User: The target is flagellar protein FlgN from Aminobacterium: MLPDNLESRLVELLSSEISLYRQLEEYVDEELDCVQKGDMAKLLEILQQKQGVISKQQLLQEKWEQVALGLGVTEGREGPVFWSAVEHHMESQGFLSLSHLIVQIRELVTSVLAKEEHVQALLEEHISELRKEMGRLNKGKAAFHGYMKSGGAL

The starting binder is a nanobody, numbered sequentially along its chain: EVQLVESGGGLVQPGGSLRLSCAASGFTFSYSFMSWVRQAPGKGLEWVSYIDPGGDSTNYADSVKGRFTISRDNSKNTLYLQMNSLRAEDTASYYCAREFGLFGRYDVWGQGTLVTVSS

Modelled complex:
Amino acid sequence: MLPDNLESRLVELLSSEISLYRQLEEYVDEELDCVQKGDMAKLLEILQQKQGVISKQQLLQEKWEQVALGLGVTEGREGPVFWSAVEHHMESQGFLSLSHLIVQIRELVTSVLAKEEHVQALLEEHISELRKEMGRLNKGKAAFHGYMKSGGAL
Amino acid sequence: EVQLVESGGGLVQPGGSLRLSCAASGFTFSYSFMSWVRQAPGKGLEWVSYIDPGGDSTNYADSVKGRFTISRDNSKNTLYLQMNSLRAEDTASYYCAREFGLFGRYDVWGQGTLVTVSS
Repeated sequence: MLPDNLESRLVELLSSEISLYRQLEEYVDEELDCVQKGDMAKLLEILQQKQGVISKQQLLQEKWEQVALGLGVTEGREGPVFWSAVEHHMESQGFLSLSHLIVQIRELVTSVLAKEEHVQALLEEHISELRKEMGRLNKGKAAFHGYMKSGGAL
Repeated sequence: EVQLVESGGGLVQPGGSLRLSCAASGFTFSYSFMSWVRQAPGKGLEWVSYIDPGGDSTNYADSVKGRFTISRDNSKNTLYLQMNSLRAEDTASYYCAREFGLFGRYDVWGQGTLVTVSS
């Protein structure tokens, strides 16, 4: 069943995705700042706020599935059959307009993923340093216990 | 039948230039995102560049940025890669590929054209 106003429907979905990815990018920028400053309490607050964006994205996936059903396609928007069906039902100027929105999505997703990878690397670096400090502390405790057992005699 | 055919590869000295072409047929070229992807001998695939359907938006791998230019002529169903300031590390088989979807998966590949950069 061909959905009415396919171009308008796809513009709405793509624009909603762009809005959500921009919100994620802002949160990831704040995460980076928090990790660099060691502010783990604020980091946890940001992670909670990100959950709201993730939930909204899940609702968008359901709408994409409805478009696929309306086109009579069993593959989702990540398959070639879906996009062939869109091309078949849309003129080139309409598809060109969609392509500009797709470029924005690609740029935003690339930026978010790169920034999240950077945040993850900094967090792993922090964890590694804490493990080294705990190791040095444990060695100092063992040396101190040995000193105390010898009665401080050298 | 959907086809991509690359041409323009060859032997070139460091610092030289080449222009690769990719002739497309069997699909509506003006609707497609297109990429250049390369494979150095014994190595994996490395994405080089993409271009959107209208030719308005391009992007490049850091290793080629400033030296390579992707372009297209939709009236001729042809994709291009202008390669300048070539280096030995640019030696590879270069493939054009048709993308689909929001995130650029490849469904059609050309046979590749070999570029060798050597003294």

Model: The structures and binding effects discussed here are all predictions, and none is a measurement.

User: The binder's Phe100, in CDR3, rests against target Glu78, Gly79 and Pro80. In the computational model, does p.Phe100Tyr tighten or loosen the complex?

Model: It tightens the modelled complex, so this mutant becomes the parent sequence. Tyr100 keeps target Gly79 and Pro80 but lets go of Glu78. Elsewhere, binder Phe103 gains target Ile105, while binder Asp52 loses target Val103. A ring with a polar tip may suit this target loop, though the contacts don't clearly explain the gain.

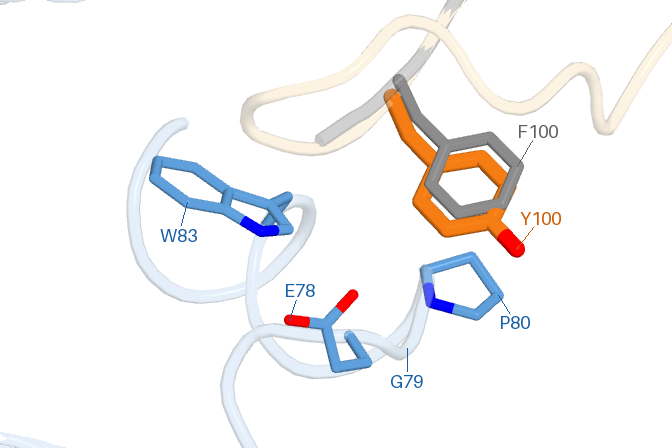
The p.Phe100Tyr site near target Glu78, Gly79, Pro80 and Trp83, with the old side chain gray, the new one orange and target residues blue. Only one of the repeated predictions is pictured each time, with dashes for its possible hydrogen bonds; the description keeps to bonds found in a majority of the models.

User: Binder Phe103, also in CDR3, lies against target Ile105 and Val109. I only have budget for variants that improve binding. Does p.Phe103Gln qualify?

Model: It doesn't; predicted binding falls sharply. Gln103 loses both contacts and only grazes target Glu78 and Arg106. A polar amide is probably a poor substitute for a broad ring on these hydrophobic helix residues.

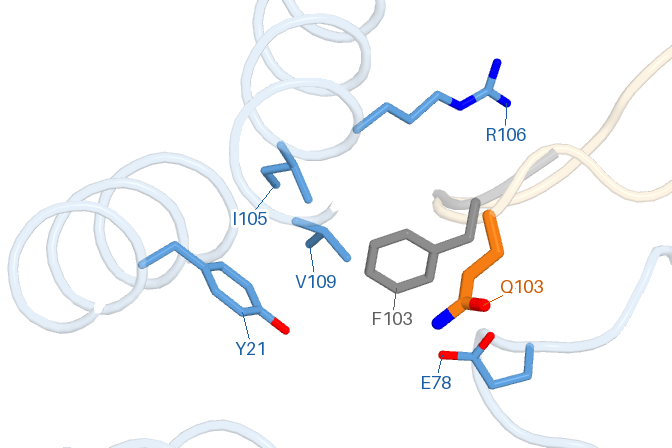
The p.Phe103Gln site with target Tyr21, Glu78, Ile105, Arg106 and Val109.

User: In CDR2, binder Ser57 touches target Val103. How would you describe the impact of p.Ser57Leu on binding?

Model: Negligible, most likely, so the parent sequence stays. Leu57 is predicted to reach target Ser99 and His100 as well as Val103, and binder Tyr100 gains target Trp83. However, hydrogen bonds disappear between binder Tyr31 and the target's Met90 backbone, and between the binder's Gly101 backbone and target Arg106. The gains and losses may cancel.

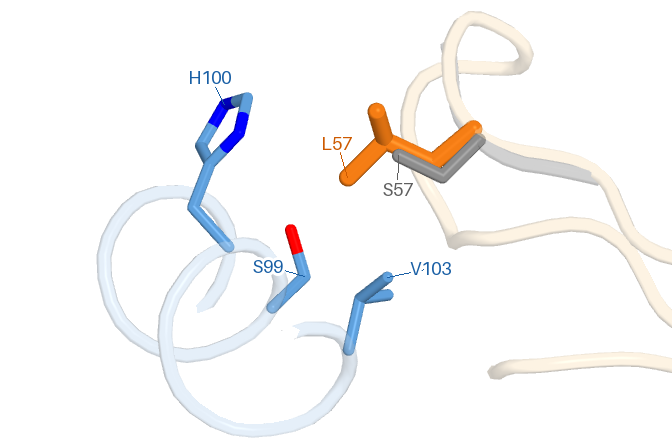
The p.Ser57Leu site with target Ser99, His100 and Val103.

User: Binder Asp107, in CDR3, just brushes target Pro80. Does p.Asp107Asn reduce binding to the target?

Model: No, predicted binding holds, and the parent sequence is kept. Asn107 has no lasting target contact, though binder Arg98 gains a salt bridge with target Glu87 and binder Tyr100 gains target Trp83. The negative charge here appears dispensable.

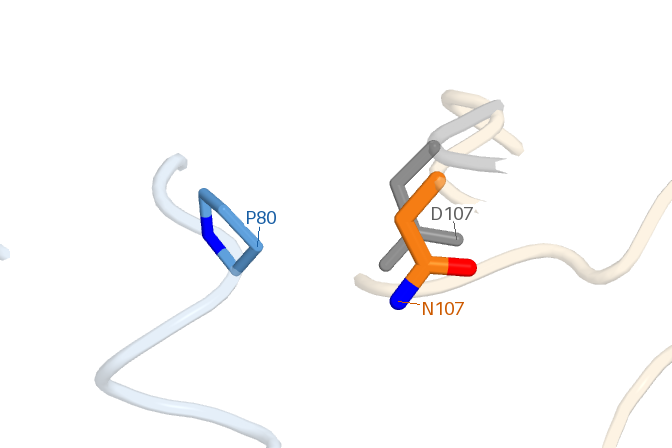
The p.Asp107Asn site with target Pro80.

User: Binder Leu102, in CDR3, nestles among target Leu14, Arg77, Trp83 and Ile102, and its backbone hydrogen-bonds to target Arg106. Does p.Leu102Asp improve binding?

Model: No, it makes predicted binding much worse, and the binder has no reliable placement on the target. Leucine seems to fill a largely hydrophobic pocket, where a carboxylate would give up its water with little compensation.

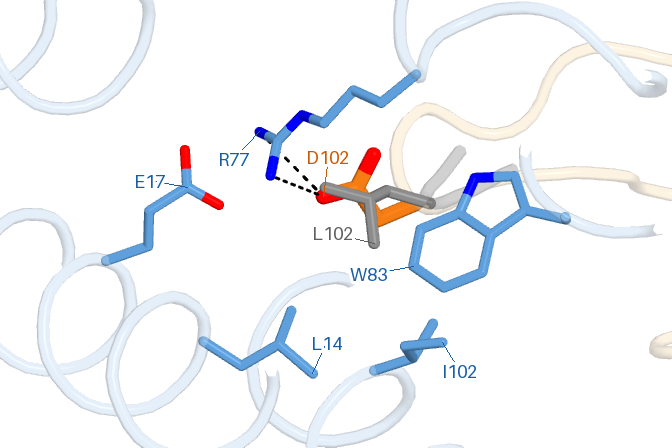
The p.Leu102Asp site with target Leu14, Glu17, Arg77, Trp83 and Ile102.

User: Binder Gly54, in CDR2, makes only glancing contact with target Leu96. Does p.Gly54Ile tighten or loosen the modelled complex?

Model: It loosens it in the model, even though Ile54 settles against target Leu96 and binder Arg105 picks up target Glu78. Those contacts don't account for the loss. Possibly the loop needs a backbone shape that glycine adopts easily and branched isoleucine resists.

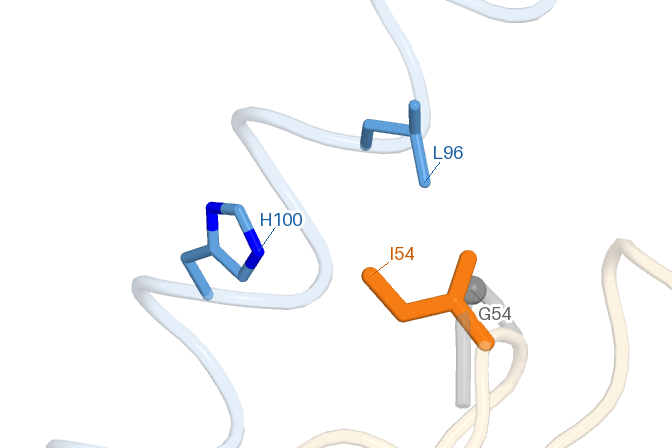
The p.Gly54Ile site with target Leu96 and His100.

User: Binder Tyr100 sits on target Gly79 and Pro80. With my budget limited to improvements, does p.Tyr100Leu qualify?

Model: It doesn't; predicted binding drops steeply, and no convincing arrangement of the complex emerges. Hydrophobicity alone seems insufficient. A flat ring can lie against glycine's exposed backbone and proline's ring in a way that leucine probably cannot.

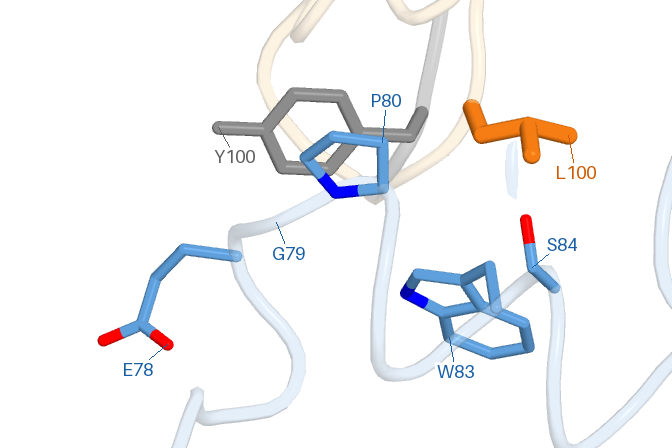
The p.Tyr100Leu site with target Glu78, Gly79, Pro80, Trp83 and Ser84.

User: What impact would you expect from p.Tyr100Arg, replacing that same binder ring on target Gly79 and Pro80?

Model: Strongly negative, most likely, with the binder's predicted position again uncertain. Although target Glu78 and Glu87 are nearby, a long, flexible cation apparently cannot replace the aromatic surface.

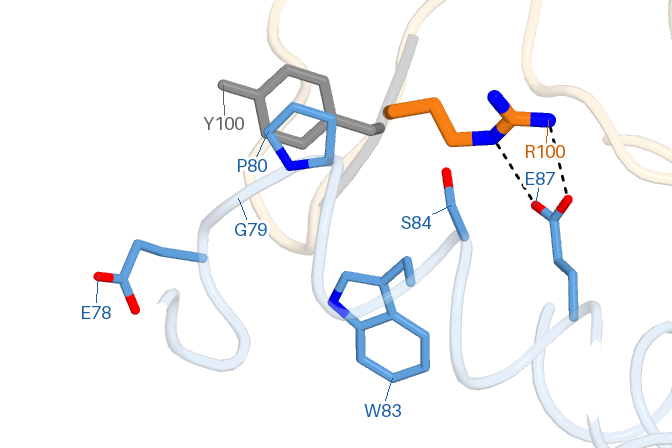
The p.Tyr100Arg site with target Glu78, Gly79, Pro80, Trp83, Ser84 and Glu87.

User: Binder Asp56, in CDR2, lightly touches target His100. Does p.Asp56His reduce binding?

Model: No, predicted binding stays about level, so the change isn't carried forward. His56 makes no consistent contact with the target, which suggests a peripheral position where neither side chain contributes much.

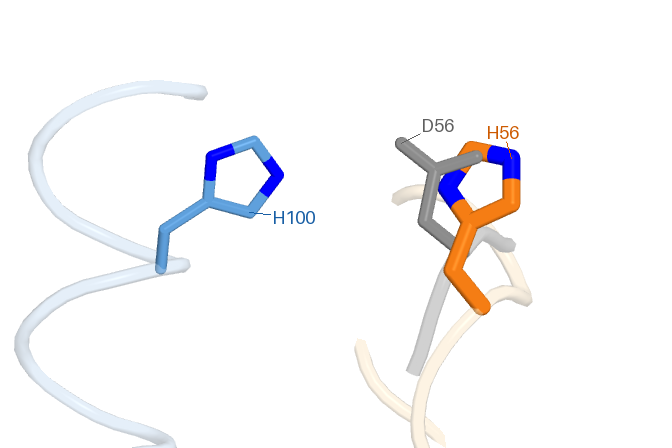
The p.Asp56His site with target His100.

User: Binder Phe33, in CDR1, covers target Ser99, Ile102, Val103 and Arg106. Does p.Phe33Asp improve binding?

Model: No, it is predicted to bind far worse and has no dependable docked position. The ring spans successive turns of a target helix. A short, charged aspartate would presumably leave the hydrophobic Ile102 and Val103 uncovered, whatever its attraction to Arg106.

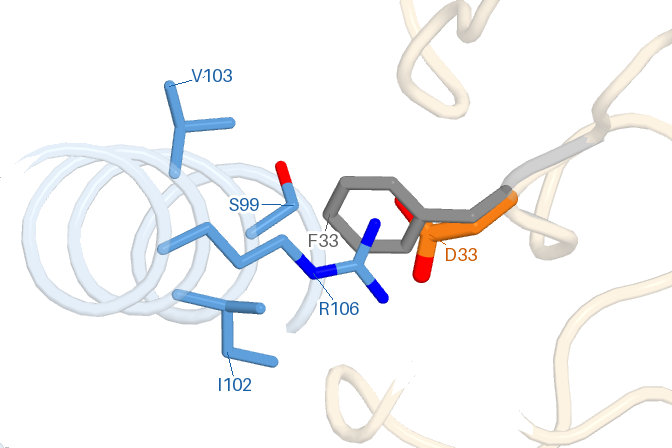
The p.Phe33Asp mutant laid onto the parent sequence's pose, with target Ser99, Ile102, Val103 and Arg106.

User: Its CDR1 neighbor, binder Ser32, has no persistent contact with the target. In the model, does p.Ser32Lys tighten or loosen the complex?

Model: It tightens the modelled complex, and this mutant becomes the parent sequence, keeping Tyr100. Lys32 forms a salt bridge with target Glu87. Its length and positive charge probably let it reach an acid that serine could not, without sacrificing an existing contact.

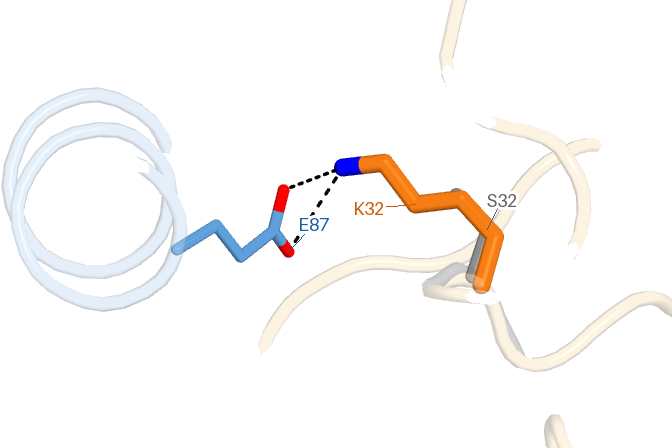
The p.Ser32Lys site with target Glu87.

User: Binder Phe103 still lies against target Ile105 and Val109. Does p.Phe103Ile earn a place in a budget reserved for better binders?

Model: It doesn't; predicted binding goes down. Ile103 loses target Ile105 and only skims Arg106 and Val109. Together with the glutamine mutant, this suggests that the patch needs the ring's reach and breadth as well as its hydrophobicity.

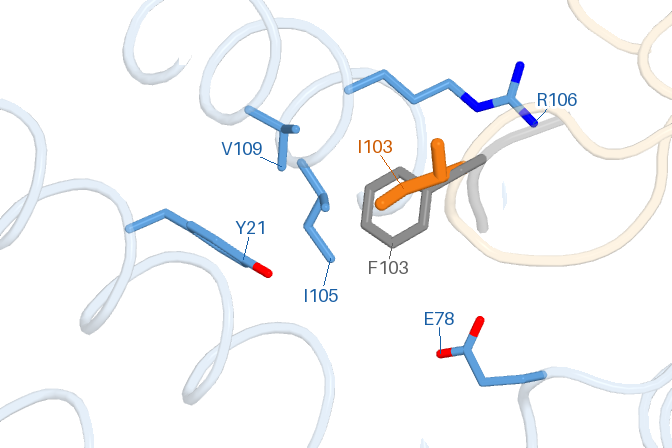
The p.Phe103Ile site with target Tyr21, Glu78, Ile105, Arg106 and Val109.

User: Binder Asp107 has only its faint contact with target Pro80. How would you describe the impact of p.Asp107Gly?

Model: Very negative, the predictions suggest. Gly107 has no stable target contact, but neither did the tolerated asparagine, so contacts don't explain the difference. A side chain here may help hold CDR3 in shape, whereas glycine could leave it too flexible.

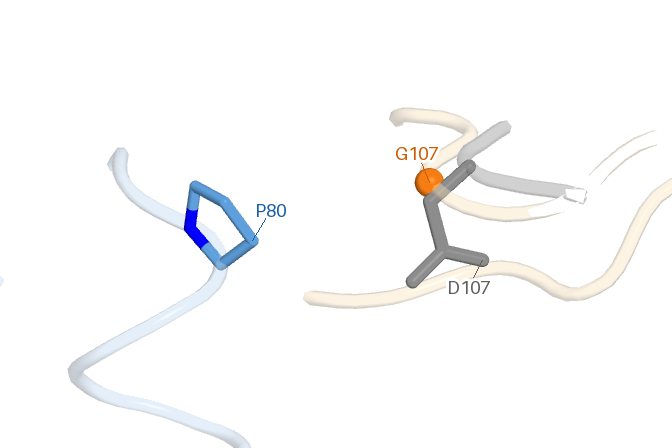
The p.Asp107Gly site with target Pro80.

User: Binder Gly104, in CDR3, is only just in contact with target Arg106. Does p.Gly104Asp reduce binding?

Model: Yes, it reduces predicted binding. Asp104 still only grazes target Arg106, and no salt bridge forms despite the opposite charges. The contacts leave the loss unexplained, though a side chain might strain this part of the loop.

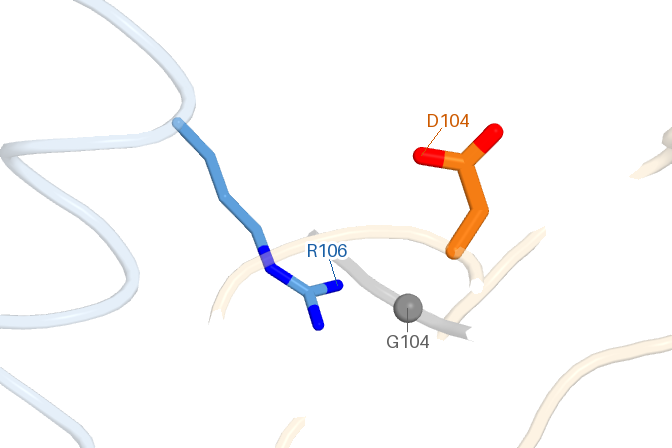
The p.Gly104Asp site with target Arg106.

User: Binder Glu99, in CDR3, forms a salt bridge with target Arg106. Does p.Glu99Leu improve binding?

Model: No, predicted binding is much worse. Leu99 makes no sustained target contact, and the binder shifts. Binder Tyr50 loses target Arg106, binder Leu102 loses target Trp83, and binder Phe103 loses target Ile105. The salt bridge probably helps align the surrounding hydrophobic contacts, besides supplying its own attraction.

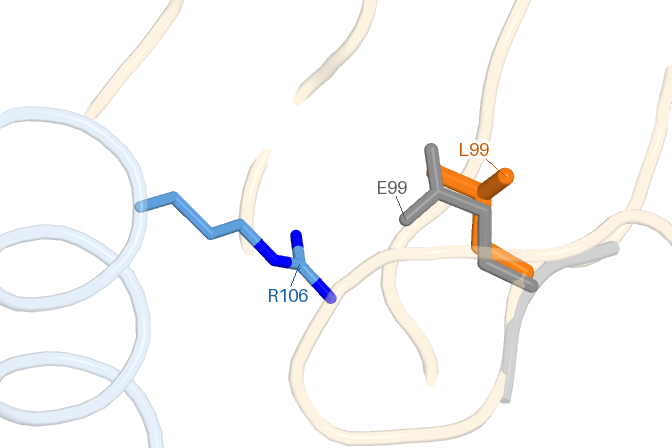
The p.Glu99Leu site with target Arg106.

User: Binder Phe33 lies across target Ser99, Ile102, Val103 and Arg106. Does p.Phe33Tyr tighten or loosen the computed complex?

Model: It loosens the computed complex greatly, leaving no trustworthy placement for the binder. Tyrosine adds only a hydroxyl, which may be crowded or buried without a hydrogen-bond partner. With aspartate also faring badly, the site seems to want a snug, wholly nonpolar side chain.

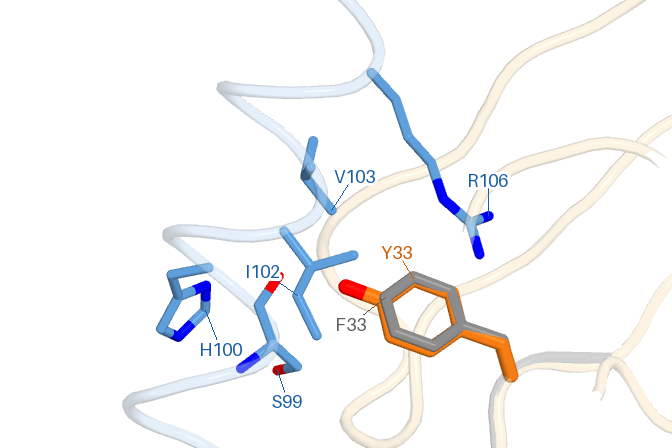
The p.Phe33Tyr mutant laid onto the parent sequence's pose, with target Ser99, His100, Ile102, Val103 and Arg106.

User: Binder Tyr31, in CDR1, touches target Glu87 and Ser92 and hydrogen-bonds to the backbone of target Met90 and Ser92. If I can only pay for improvements, does p.Tyr31Leu qualify?

Model: It doesn't; predicted binding is flat, so Tyr31 stays. Leu31 gives up the hydrogen bonds but keeps target Glu87 and Ser92 and adds Phe95 and Leu96. Binder Pro53 also gains target Leu96. Hydrophobic packing appears to make up for the lost polar contacts.

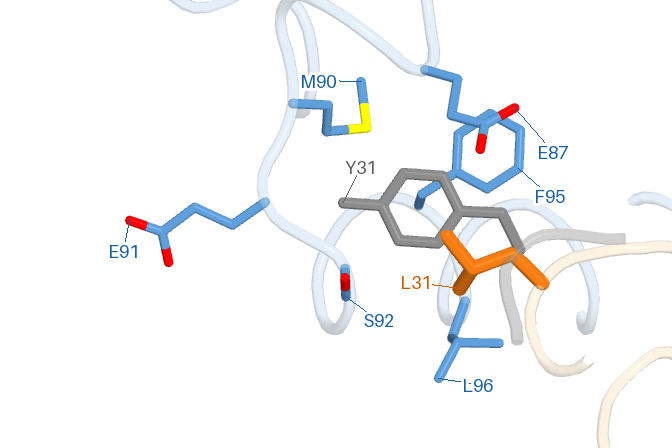
The p.Tyr31Leu site with target Glu87, Met90, Glu91, Ser92, Phe95 and Leu96.

User: Binder Tyr100 still rests on target Gly79 and Pro80. How would you describe the impact of p.Tyr100His?

Model: Heavily negative, according to the prediction. His100 in the binder keeps target Pro80 but loses Gly79. Its smaller, more polar ring probably covers too little of this loop. Given the leucine and arginine mutants, a six-membered aromatic ring seems to be what fits.

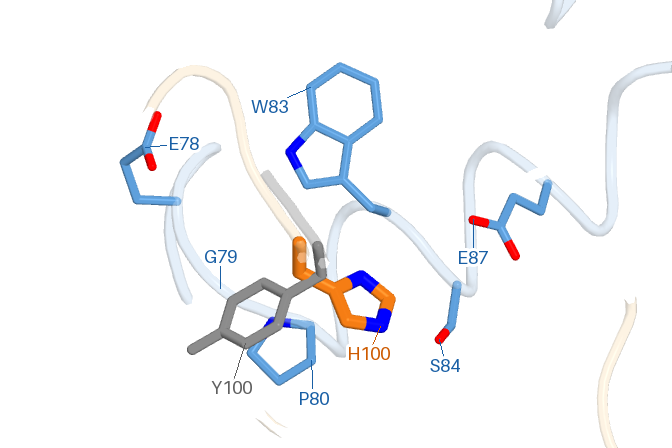
The p.Tyr100His site with target Glu78, Gly79, Pro80, Trp83, Ser84 and Glu87.

User: Which design comes out best overall?

Model: The one carrying p.Phe100Tyr and p.Ser32Lys. It is predicted to bind far better than the starting nanobody, although its modelled interface is only moderately confident.

Its sequence is: EVQLVESGGGLVQPGGSLRLSCAASGFTFSYKFMSWVRQAPGKGLEWVSYIDPGGDSTNYADSVKGRFTISRDNSKNTLYLQMNSLRAEDTASYYCAREYGLFGRYDVWGQGTLVTVSS

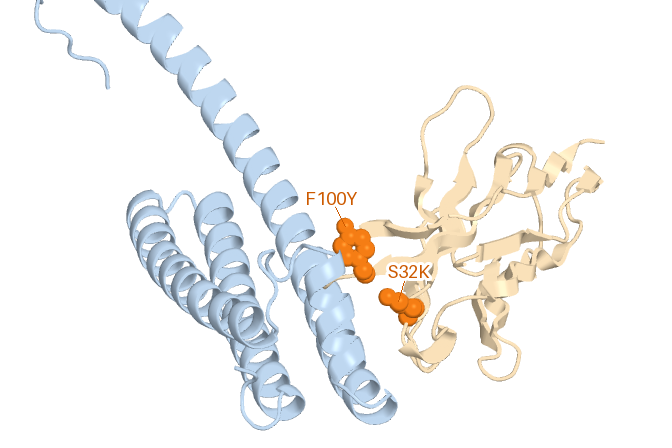
The whole final complex, with the target pale blue, the binder pale orange and the side chains that differ from the start as orange spheres.

User: What does this target want from a binder?

Model: The predictions favor a close hydrophobic fit held in place by charge pairs. Binder Phe33 covers the target helix around Ile102 and Val103, binder Leu102 occupies the pocket by target Trp83, and binder Phe103 spans target Ile105 and Val109. On target Gly79 and Pro80, they favor a large aromatic ring at binder position 100, preferably tyrosine.

They also favor an acid at binder position 99 to pair with target Arg106, which hydrogen-bonds to the CDR3 backbone too, and lysine at binder position 32 to reach target Glu87. Binder positions 31, 56 and 57 each tolerate the substitution tried, without predicted gain.

The models argue against aspartate at binder positions 33 and 102, a hydroxyl on Phe33, smaller or nonaromatic replacements at 100 and 103, and removal of the Glu99 charge. They also favor keeping the binder's Gly54 and Gly104 and an aspartate or asparagine at 107, perhaps because loop shape matters even where little touches the target.